# Fitting a nanobody to ribosomal protein L13

The target is 50S ribosomal protein L13 from a Candidatus Woesearchaeota archaeon, and the binder is a nanobody. Every structure and every change in binding described here is a computed prediction, with no measurement behind it.

Target sequence: MIINGENLILGRLANYVAKAALLGEEIKIVNCEKVVVTGNKANIIGDYKHRIERGHNVAGPFYARQPDKLLRRAIRGMLPYKVARGRDAYSRIFCYNQIPDALKNADLETVDMLNINRNKAGKFVTLRTVCKEIGDYGR

Starting nanobody: QVQLVESGGGLVQAGGSLRLSCAASGSISSFKLMGWYRQAPGKQRELVAAIFEDGSTLYADSVKGRFTLSRDNAKNTVYLQMNSLKPEDTAVYYCNVMDKREYWGQGTQVTVSS

This is the structural model for those sequences.
Amino acid sequence: MIINGENLILGRLANYVAKAALLGEEIKIVNCEKVVVTGNKANIIGDYKHRIERGHNVAGPFYARQPDKLLRRAIRGMLPYKVARGRDAYSRIFCYNQIPDALKNADLETVDMLNINRNKAGKFVTLRTVCKEIGDYGR
Amino acid sequence: QVQLVESGGGLVQAGGSLRLSCAASGSISSFKLMGWYRQAPGKQRELVAAIFEDGSTLYADSVKGRFTLSRDNAKNTVYLQMNSLKPEDTAVYYCNVMDKREYWGQGTQVTVSS
Repeated sequence: MIINGENLILGRLANYVAKAALLGEEIKIVNCEKVVVTGNKANIIGDYKHRIERGHNVAGPFYARQPDKLLRRAIRGMLPYKVARGRDAYSRIFCYNQIPDALKNADLETVDMLNINRNKAGKFVTLRTVCKEIGDYGR
Repeated sequence: QVQLVESGGGLVQAGGSLRLSCAASGSISSFKLMGWYRQAPGKQRELVAAIFEDGSTLYADSVKGRFTLSRDNAKNTVYLQMNSLKPEDTAVYYCNVMDKREYWGQGTQVTVSS
């Protein structure tokens, strides 16, 4: 299954993908930088910066500052990653910024129920913006 | 250490219902995933239904709309309500809990006669 991440809500997308992977599906997510987080931009950026400063075991410049890595980590948080069944599910999940050349002709799925356009509250930021603000992505 | 006690299996006619229970002994407040797997003769063990720590649920496509998973946090117990049972549902059903370690029940037989 190949999912276009554009405008999909991060937490909902992570839950959807974690469930599919536990059932045995292989999932590729493209356009991870266009995945969105709902809420106020300043609060969201502040929360991510705070996680980086406190989370010595999980925070690192490389991991915390790329959209594909942030999405993959959100999915890991849904899985029982410390046991083999959780690790096996996690190994079926692949996240990409933009669309890799190998996937440019593939049929991309949308999951309309995860799309921000169904959210009337309206405030959101992309993972591109989050990663730009916390350090090193999108220059 | 967590022990899982399963109950509710048995013999039932096709179209009938059964309710499985799995009570955990010990603290389970931090479990990532609790649920049910099944294994039919000559087949691999497969995930049937599970509940995440946040309460969201997942079902195998073969049981969606027929099986319902619920949880009683006060009793550390999960339930699997199985309706509209089919002969294809015949299997040993295993309770499973995962977090830092994985725990299994001993299994309970469910047999659906045609």

Residues are numbered sequentially along each chain, so the nanobody does not follow a standard antibody scheme.

The starting design sits across two neighboring stretches of the target. One is a helix carrying Asn15, Lys19, Leu22 and Leu23, which the binder meets largely with CDR2. Binder Phe52 lies against Lys19, Leu22 and nearby Met78, and binder Leu58 against Lys19, Leu22 and Leu23. The binder's Ser56 hydrogen-bonds to Asn15, its Thr57 backbone bonds to Lys19, and its framework Leu47 covers both target leucines.

The other stretch runs from target Gly77 to Arg85. In CDR1, Lys32 hydrogen-bonds to the Gly77 backbone and rests on Pro80, while Leu33 spans Pro80 and Leu22. In CDR3, Met98 lies over Pro80, Val83 and Arg85, and Glu102 forms a salt bridge with Arg85. The binder's framework residues Tyr37 and Trp104 also press on that arginine.

Each step makes one or more replacements in the binder and is compared with the best design so far, called the reference.

## Step 1: D54R

For the binder carrying D54R, predicted association with the target is strongly disfavored relative to the starting design. Asp54, in CDR2, only grazes target Asn15 and Met78, yet with arginine there the binder has no reliable pose. A long, positive side chain may be unwelcome near target Lys19, or the loop may depend on aspartate for its shape. The starting design remains the reference.

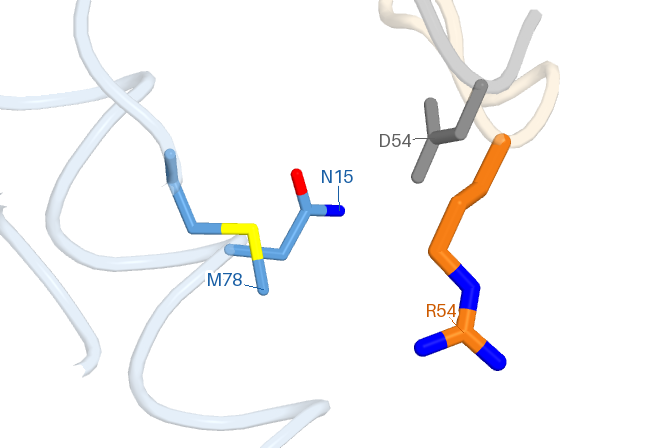
D54R beside target Asn15 and Met78, with the old side chain in gray, the new one in orange and target residues in blue. The close-ups each come from a single predicted structure, whose polar contacts are dashed; some don't hold up in repeat predictions, and the text doesn't count them.

## Step 2: L58V and R101K

It seems from the prediction that the L58V and R101K variant binds more strongly than the reference. In CDR2, Val58 keeps the leucine's contacts with target Lys19 and Leu23 but gives up Leu22, and binder Phe52 now reaches target Ala18. In CDR3, Lys101 brushes target Val83 just as the arginine did. A shorter side chain at 58 could let CDR2 settle against the helix, though the two replacements cannot be credited separately. Both are carried forward.

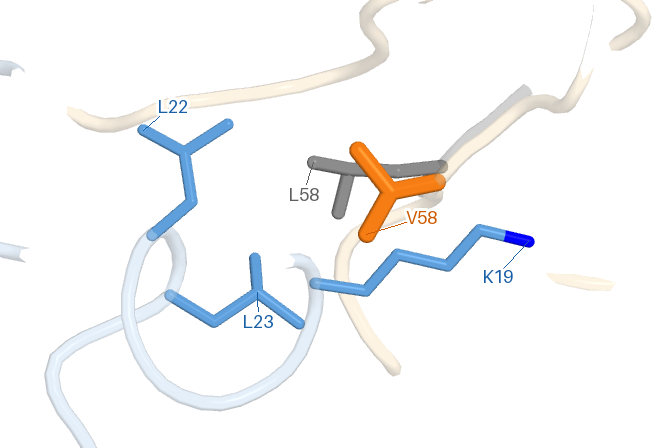
L58V with target Lys19, Leu22 and Leu23.

## Step 3: L33I

The L33I variant is expected to lose affinity for the target. Isoleucine in this CDR1 position touches the same target residues as leucine, Leu22 and Pro80, and binder Ser56 even gains a hydrogen bond to target Lys19. The contacts therefore do not explain the loss. The two side chains are equal in size, so shape may be the issue. Leu33 stays for the next step.

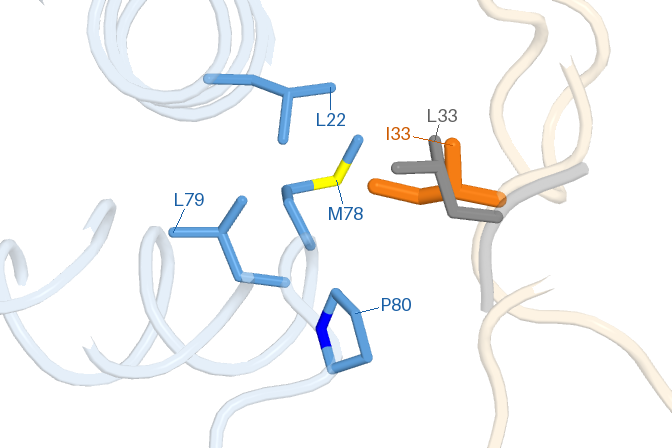
L33I among target Leu22, Met78, Leu79 and Pro80.

## Step 4: F52M

Owing to F52M, the modelled complex strengthens. Phe52 in CDR2 lies against target Ala18, Lys19 and Met78, and methionine keeps the last two while trading Ala18 for Leu22. Binder Asp54 gains a hydrogen bond to target Asn15 and binder Ser56 one to Lys19, although binder Leu33 slips off Pro80.

Methionine is hydrophobic like phenylalanine, but it can bend where a ring cannot. That flexibility plausibly suits this uneven surface and lets the polar residues of the loop approach their partners. This variant becomes the reference.

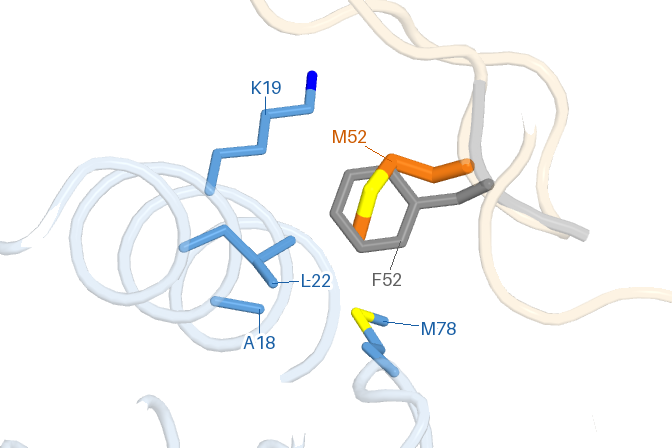
F52M with target Ala18, Lys19, Leu22 and Met78.

## Step 5: F31I

With F31I, predicted binding suffers. Neither phenylalanine nor isoleucine at this CDR1 position makes lasting contact with the target, but the neighboring Lys32 loses a contact it has in the reference, with target Leu79. The effect looks indirect, with the ring perhaps supporting the loop that positions Lys32. Phe31 is retained.

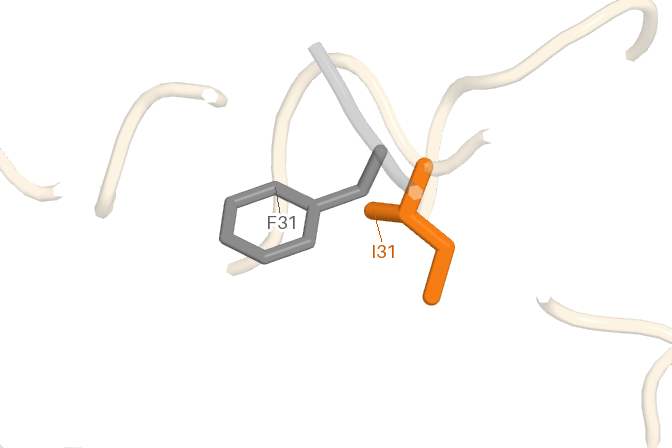
F31I, with no target residue close enough to be drawn.

## Step 6: D54T

For the binder carrying D54T, computed association is heavily disfavored relative to the reference. Asp54 now hydrogen-bonds to target Asn15, and with threonine in its place no dependable pose emerges. Threonine is small and polar, so bulk and positive charge cannot be the whole story at this position. Both replacements so far remove a negative charge and a residue well suited to tight turns, and either could matter. Asp54 is kept.

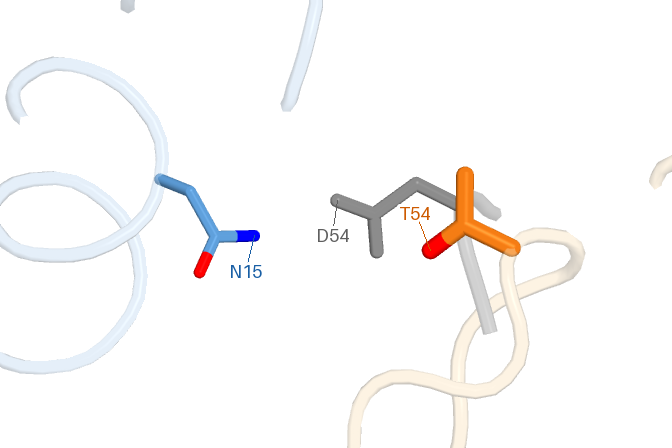
D54T laid onto the reference pose, next to target Asn15.

## Step 7: L33V

The L33V variant appears, in the model, to bind more strongly than the reference. Since step 4, Leu33 has touched only target Leu22, whereas valine touches both Leu22 and Pro80, linking the two stretches of the site again.

Isoleucine reached the same pair in step 3 and fared worse, so those contacts alone are not enough. Valine is branched like isoleucine but one carbon smaller, which suggests a space with little room to spare. That comparison is tentative, because position 52 has changed in between. Val33 joins the reference.

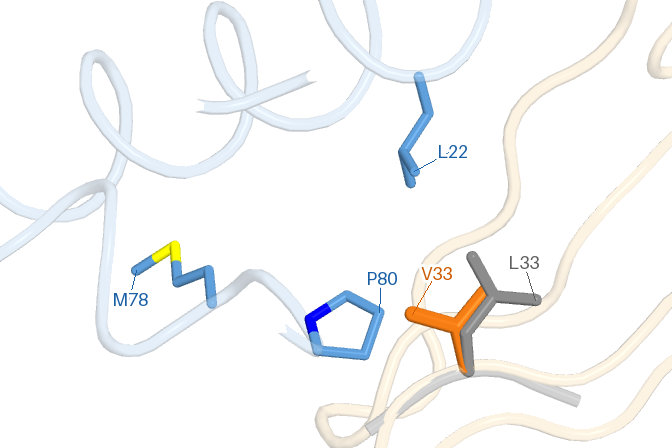
L33V with target Leu22, Met78 and Pro80.

## Step 8: M34T and K100D

The variant with M34T and K100D is predicted to lose much of its affinity. Position 34 in CDR1 stays clear of the target with either residue. In CDR3, Lys100 only skims target Lys82 and Val83, while Asp100 turns up elsewhere, forming a salt bridge with target Lys69 and lying close to the like charge of target Asp68. The backbone bond from binder Thr57 to target Lys19 disappears.

The new salt bridge seems to come with repulsion and a shifted fit, though this step cannot separate the two replacements. Neither is kept.

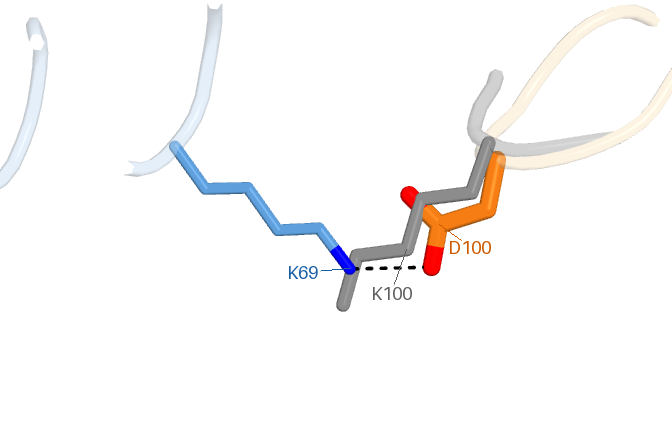
K100D near target Lys69, with the old binder laid onto the new pose.

## Step 9: E53K

With E53K, the modelled complex stays about as strong as before. This CDR2 residue has no persistent target contact as glutamate or as lysine, which probably explains why reversing its charge matters so little. Binder Lys32 loses its contact with target Leu79, here at no apparent cost, so that same loss is a doubtful explanation for step 5. The reference keeps Glu53.

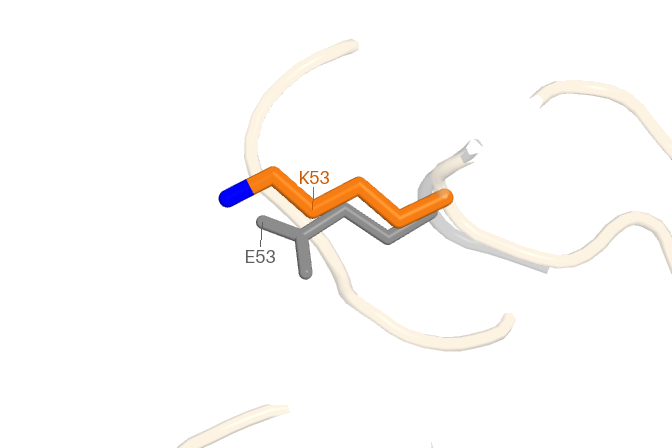
E53K, with no target residue near enough to appear.

## Step 10: K100F and K101N

As for K100F with K101N, predicted binding suffers badly. Both CDR3 lysines sit at the rim of the interface, Lys100 grazing target Lys82 and Val83, and Lys101 grazing Val83. The variant has no trustworthy pose, and such light contacts do not account for that. Removing two charges and adding an aromatic ring might alter the loop that presents Met98 and Glu102. Both lysines stay.

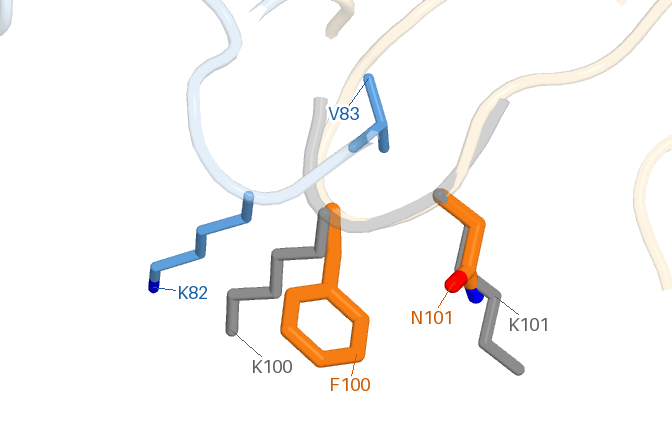
K100F and K101N laid onto the reference pose, beside target Lys82 and Val83.

## Step 11: D54P

For the binder carrying D54P, association is predicted to be far less favorable than for the reference. Aspartate's hydrogen bond to target Asn15 is gone, and the proline rests on target Met113 instead. Binder Ser56 and Thr57 both lose their bonds to Lys19, and binder Val33 leaves Leu22.

Proline restricts the backbone and has no side chain hydrogen bond to offer, so it probably reshapes CDR2 and loosens its hold on the helix. Arginine, threonine and proline have all fared poorly here, which points to a need for aspartate's particular properties. The reference is unchanged.

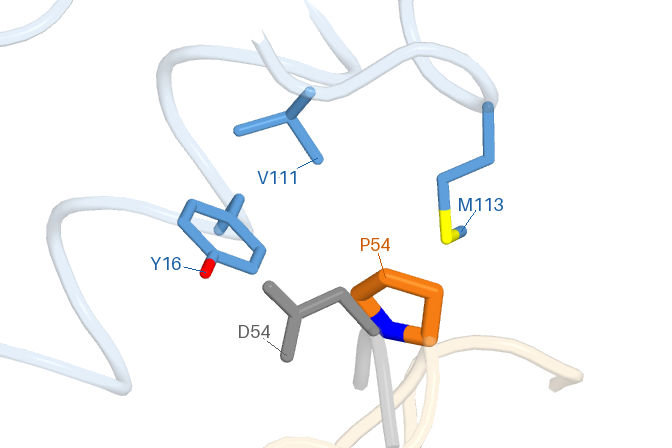
D54P with target Tyr16, Val111 and Met113, the old binder laid onto the new pose.

## Step 12: M34T and E53K

The variant combining M34T and E53K seems, by prediction, to bind about as strongly as the reference. Neither position engages the target before or after. Binder Lys32 gains a hydrogen bond to the backbone of target Leu79, and binder Asp54 loses its bond to Asn15. The pair is not carried forward.

Since M34T is tolerated here, K100D is the likelier cause of the drop in step 8. And since the Asn15 bond can go without a penalty, the value of Asp54 probably lies beyond that bond, in its charge or its effect on the loop.

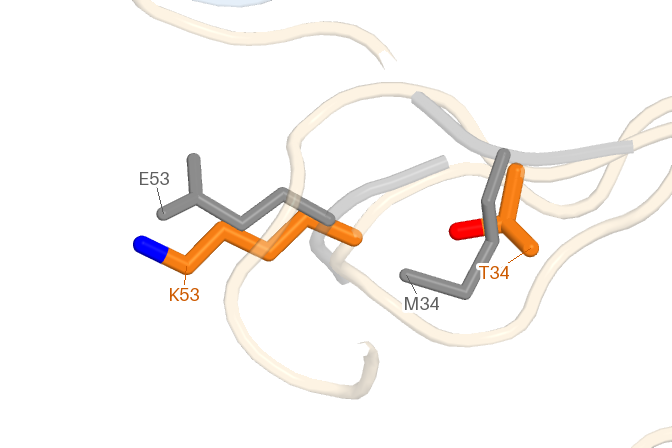
E53K and M34T, with no target residue within drawing range.

## Step 13: S56R and K100Y

The variant with S56R and K100Y is expected to lose a great deal of affinity. Ser56 in CDR2 hydrogen-bonds to both target Asn15 and Lys19, while Lys100 merely brushes target Lys82 and Val83. With arginine and tyrosine in their places, no convincing pose is found.

Arginine at 56 would put a large, positive group where a small hydroxyl meets a lysine, a likely mismatch. But position 100 has changed in other poor variants too, so the blame cannot be assigned. Both replacements are dropped.

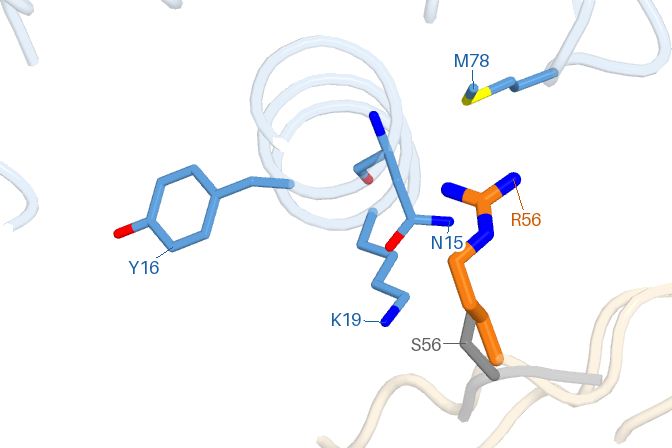
S56R laid onto the reference pose, among target Asn15, Tyr16, Lys19 and Met78.

## Step 14: Y59H

After Y59H, the computed complex holds about as well as before. Tyr59, at the end of CDR2, only just reaches target Leu23, and histidine does the same. This edge position seems to contribute little with either ring. The reference keeps its tyrosine.

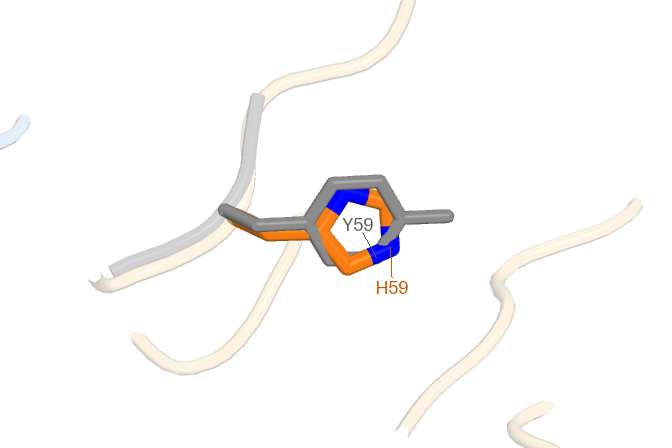
Y59H, with no target residue close enough to show.

## Step 15: V58Y

With V58Y, predicted binding falls sharply. Val58 nestles against target Lys19 and Leu23, and the tyrosine variant yields no credible pose. Leucine fits here in the starting design and valine belongs to the improvement in step 2, so the likely reading is that this spot takes a modest aliphatic side chain and lacks room for tyrosine's ring. Val58 remains.

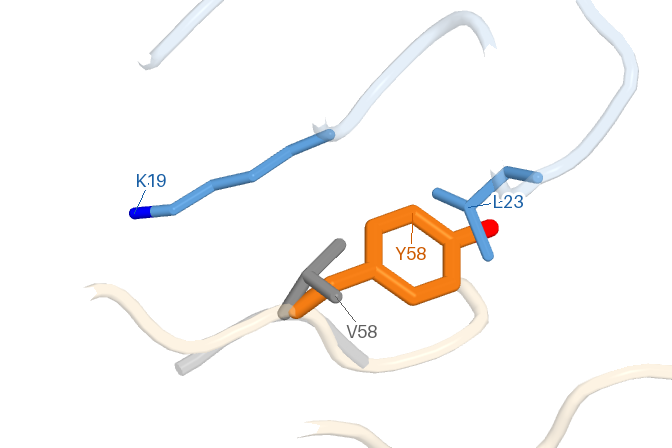
V58Y laid onto the reference pose, against target Lys19 and Leu23.

## Step 16: T57K and K100R

For the binder carrying T57K and K100R, modelled association is strongly disfavored relative to the reference. The binder adopts a different pose, in which Lys57 makes no steady contact and the threonine's backbone bond to target Lys19 is lost. Arg100 leaves target Lys82 and Val83 to lie against Gln66 and form a salt bridge with Asp136.

Lysine at 57 could be repelled by Lys19, or arginine at 100 could favor the other pose, and this step cannot tell which. As in step 8, a new salt bridge is no guarantee of a better complex. Neither replacement is adopted.

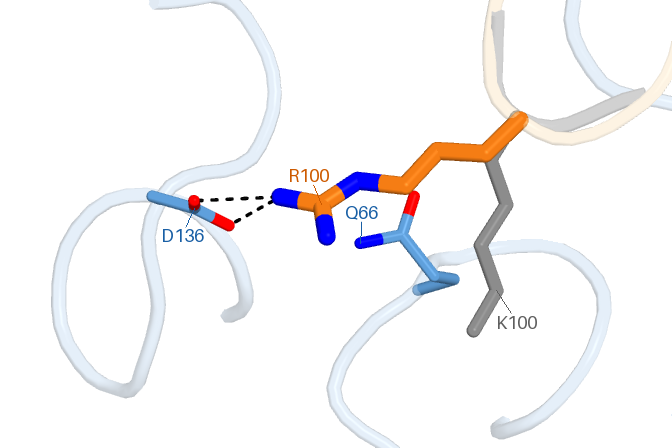
K100R with target Gln66 and Asp136, the old binder laid onto the new pose.

## The resulting design

The best design is the one from step 7, carrying L33V, F52M, L58V and R101K. It is predicted to bind far better than the starting nanobody, and its interface is modelled with confidence.

Final nanobody: QVQLVESGGGLVQAGGSLRLSCAASGSISSFKVMGWYRQAPGKQRELVAAIMEDGSTVYADSVKGRFTLSRDNAKNTVYLQMNSLKPEDTAVYYCNVMDKKEYWGQGTQVTVSS

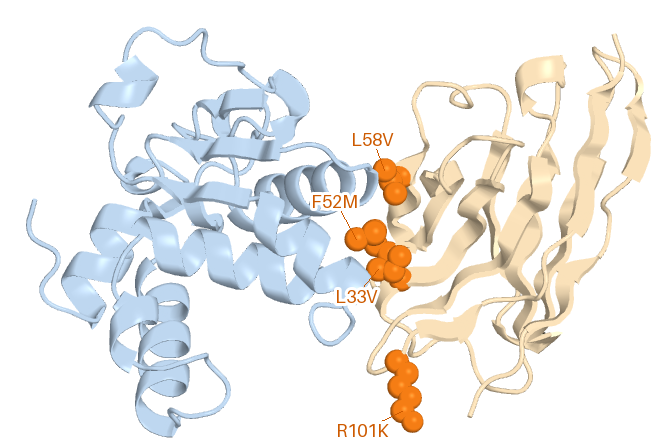
The whole final complex, with the target in pale blue, the binder in pale orange and the side chains that differ from the start as orange spheres.

## What this target wants from a binder

Over the hydrophobic patch formed by target Leu22, Leu23, Pro80 and the stem of Lys19, the predictions favor compact or flexible nonpolar side chains. In the binder that means valine at 33, methionine at 52 and valine at 58, alongside the original Leu47. They disfavor isoleucine at 33 and, strongly, tyrosine at 58.

Near target Asn15 and Lys19, the favored design has small polar residues: Asp54, Ser56 and Thr57, the last bonding through its backbone. Every replacement of Asp54 carries a large predicted cost. Long, positive side chains look best avoided at these three positions, although 56 and 57 are only tested together with position 100.

Along the other stretch, binder Lys32 bonds to the Gly77 backbone, Met98 covers Pro80 and Val83, and Tyr37, Trp104 and the negative Glu102 surround target Arg85. None of these binder residues is varied here, so their importance is inferred from the structure alone.

Finally, light contact does not mean a position is free to change. Binder positions 34, 53 and 59 tolerate the replacements tried, but the predictions favor keeping Phe31, and every variant that replaces Lys100, always alongside another change, fares far worse.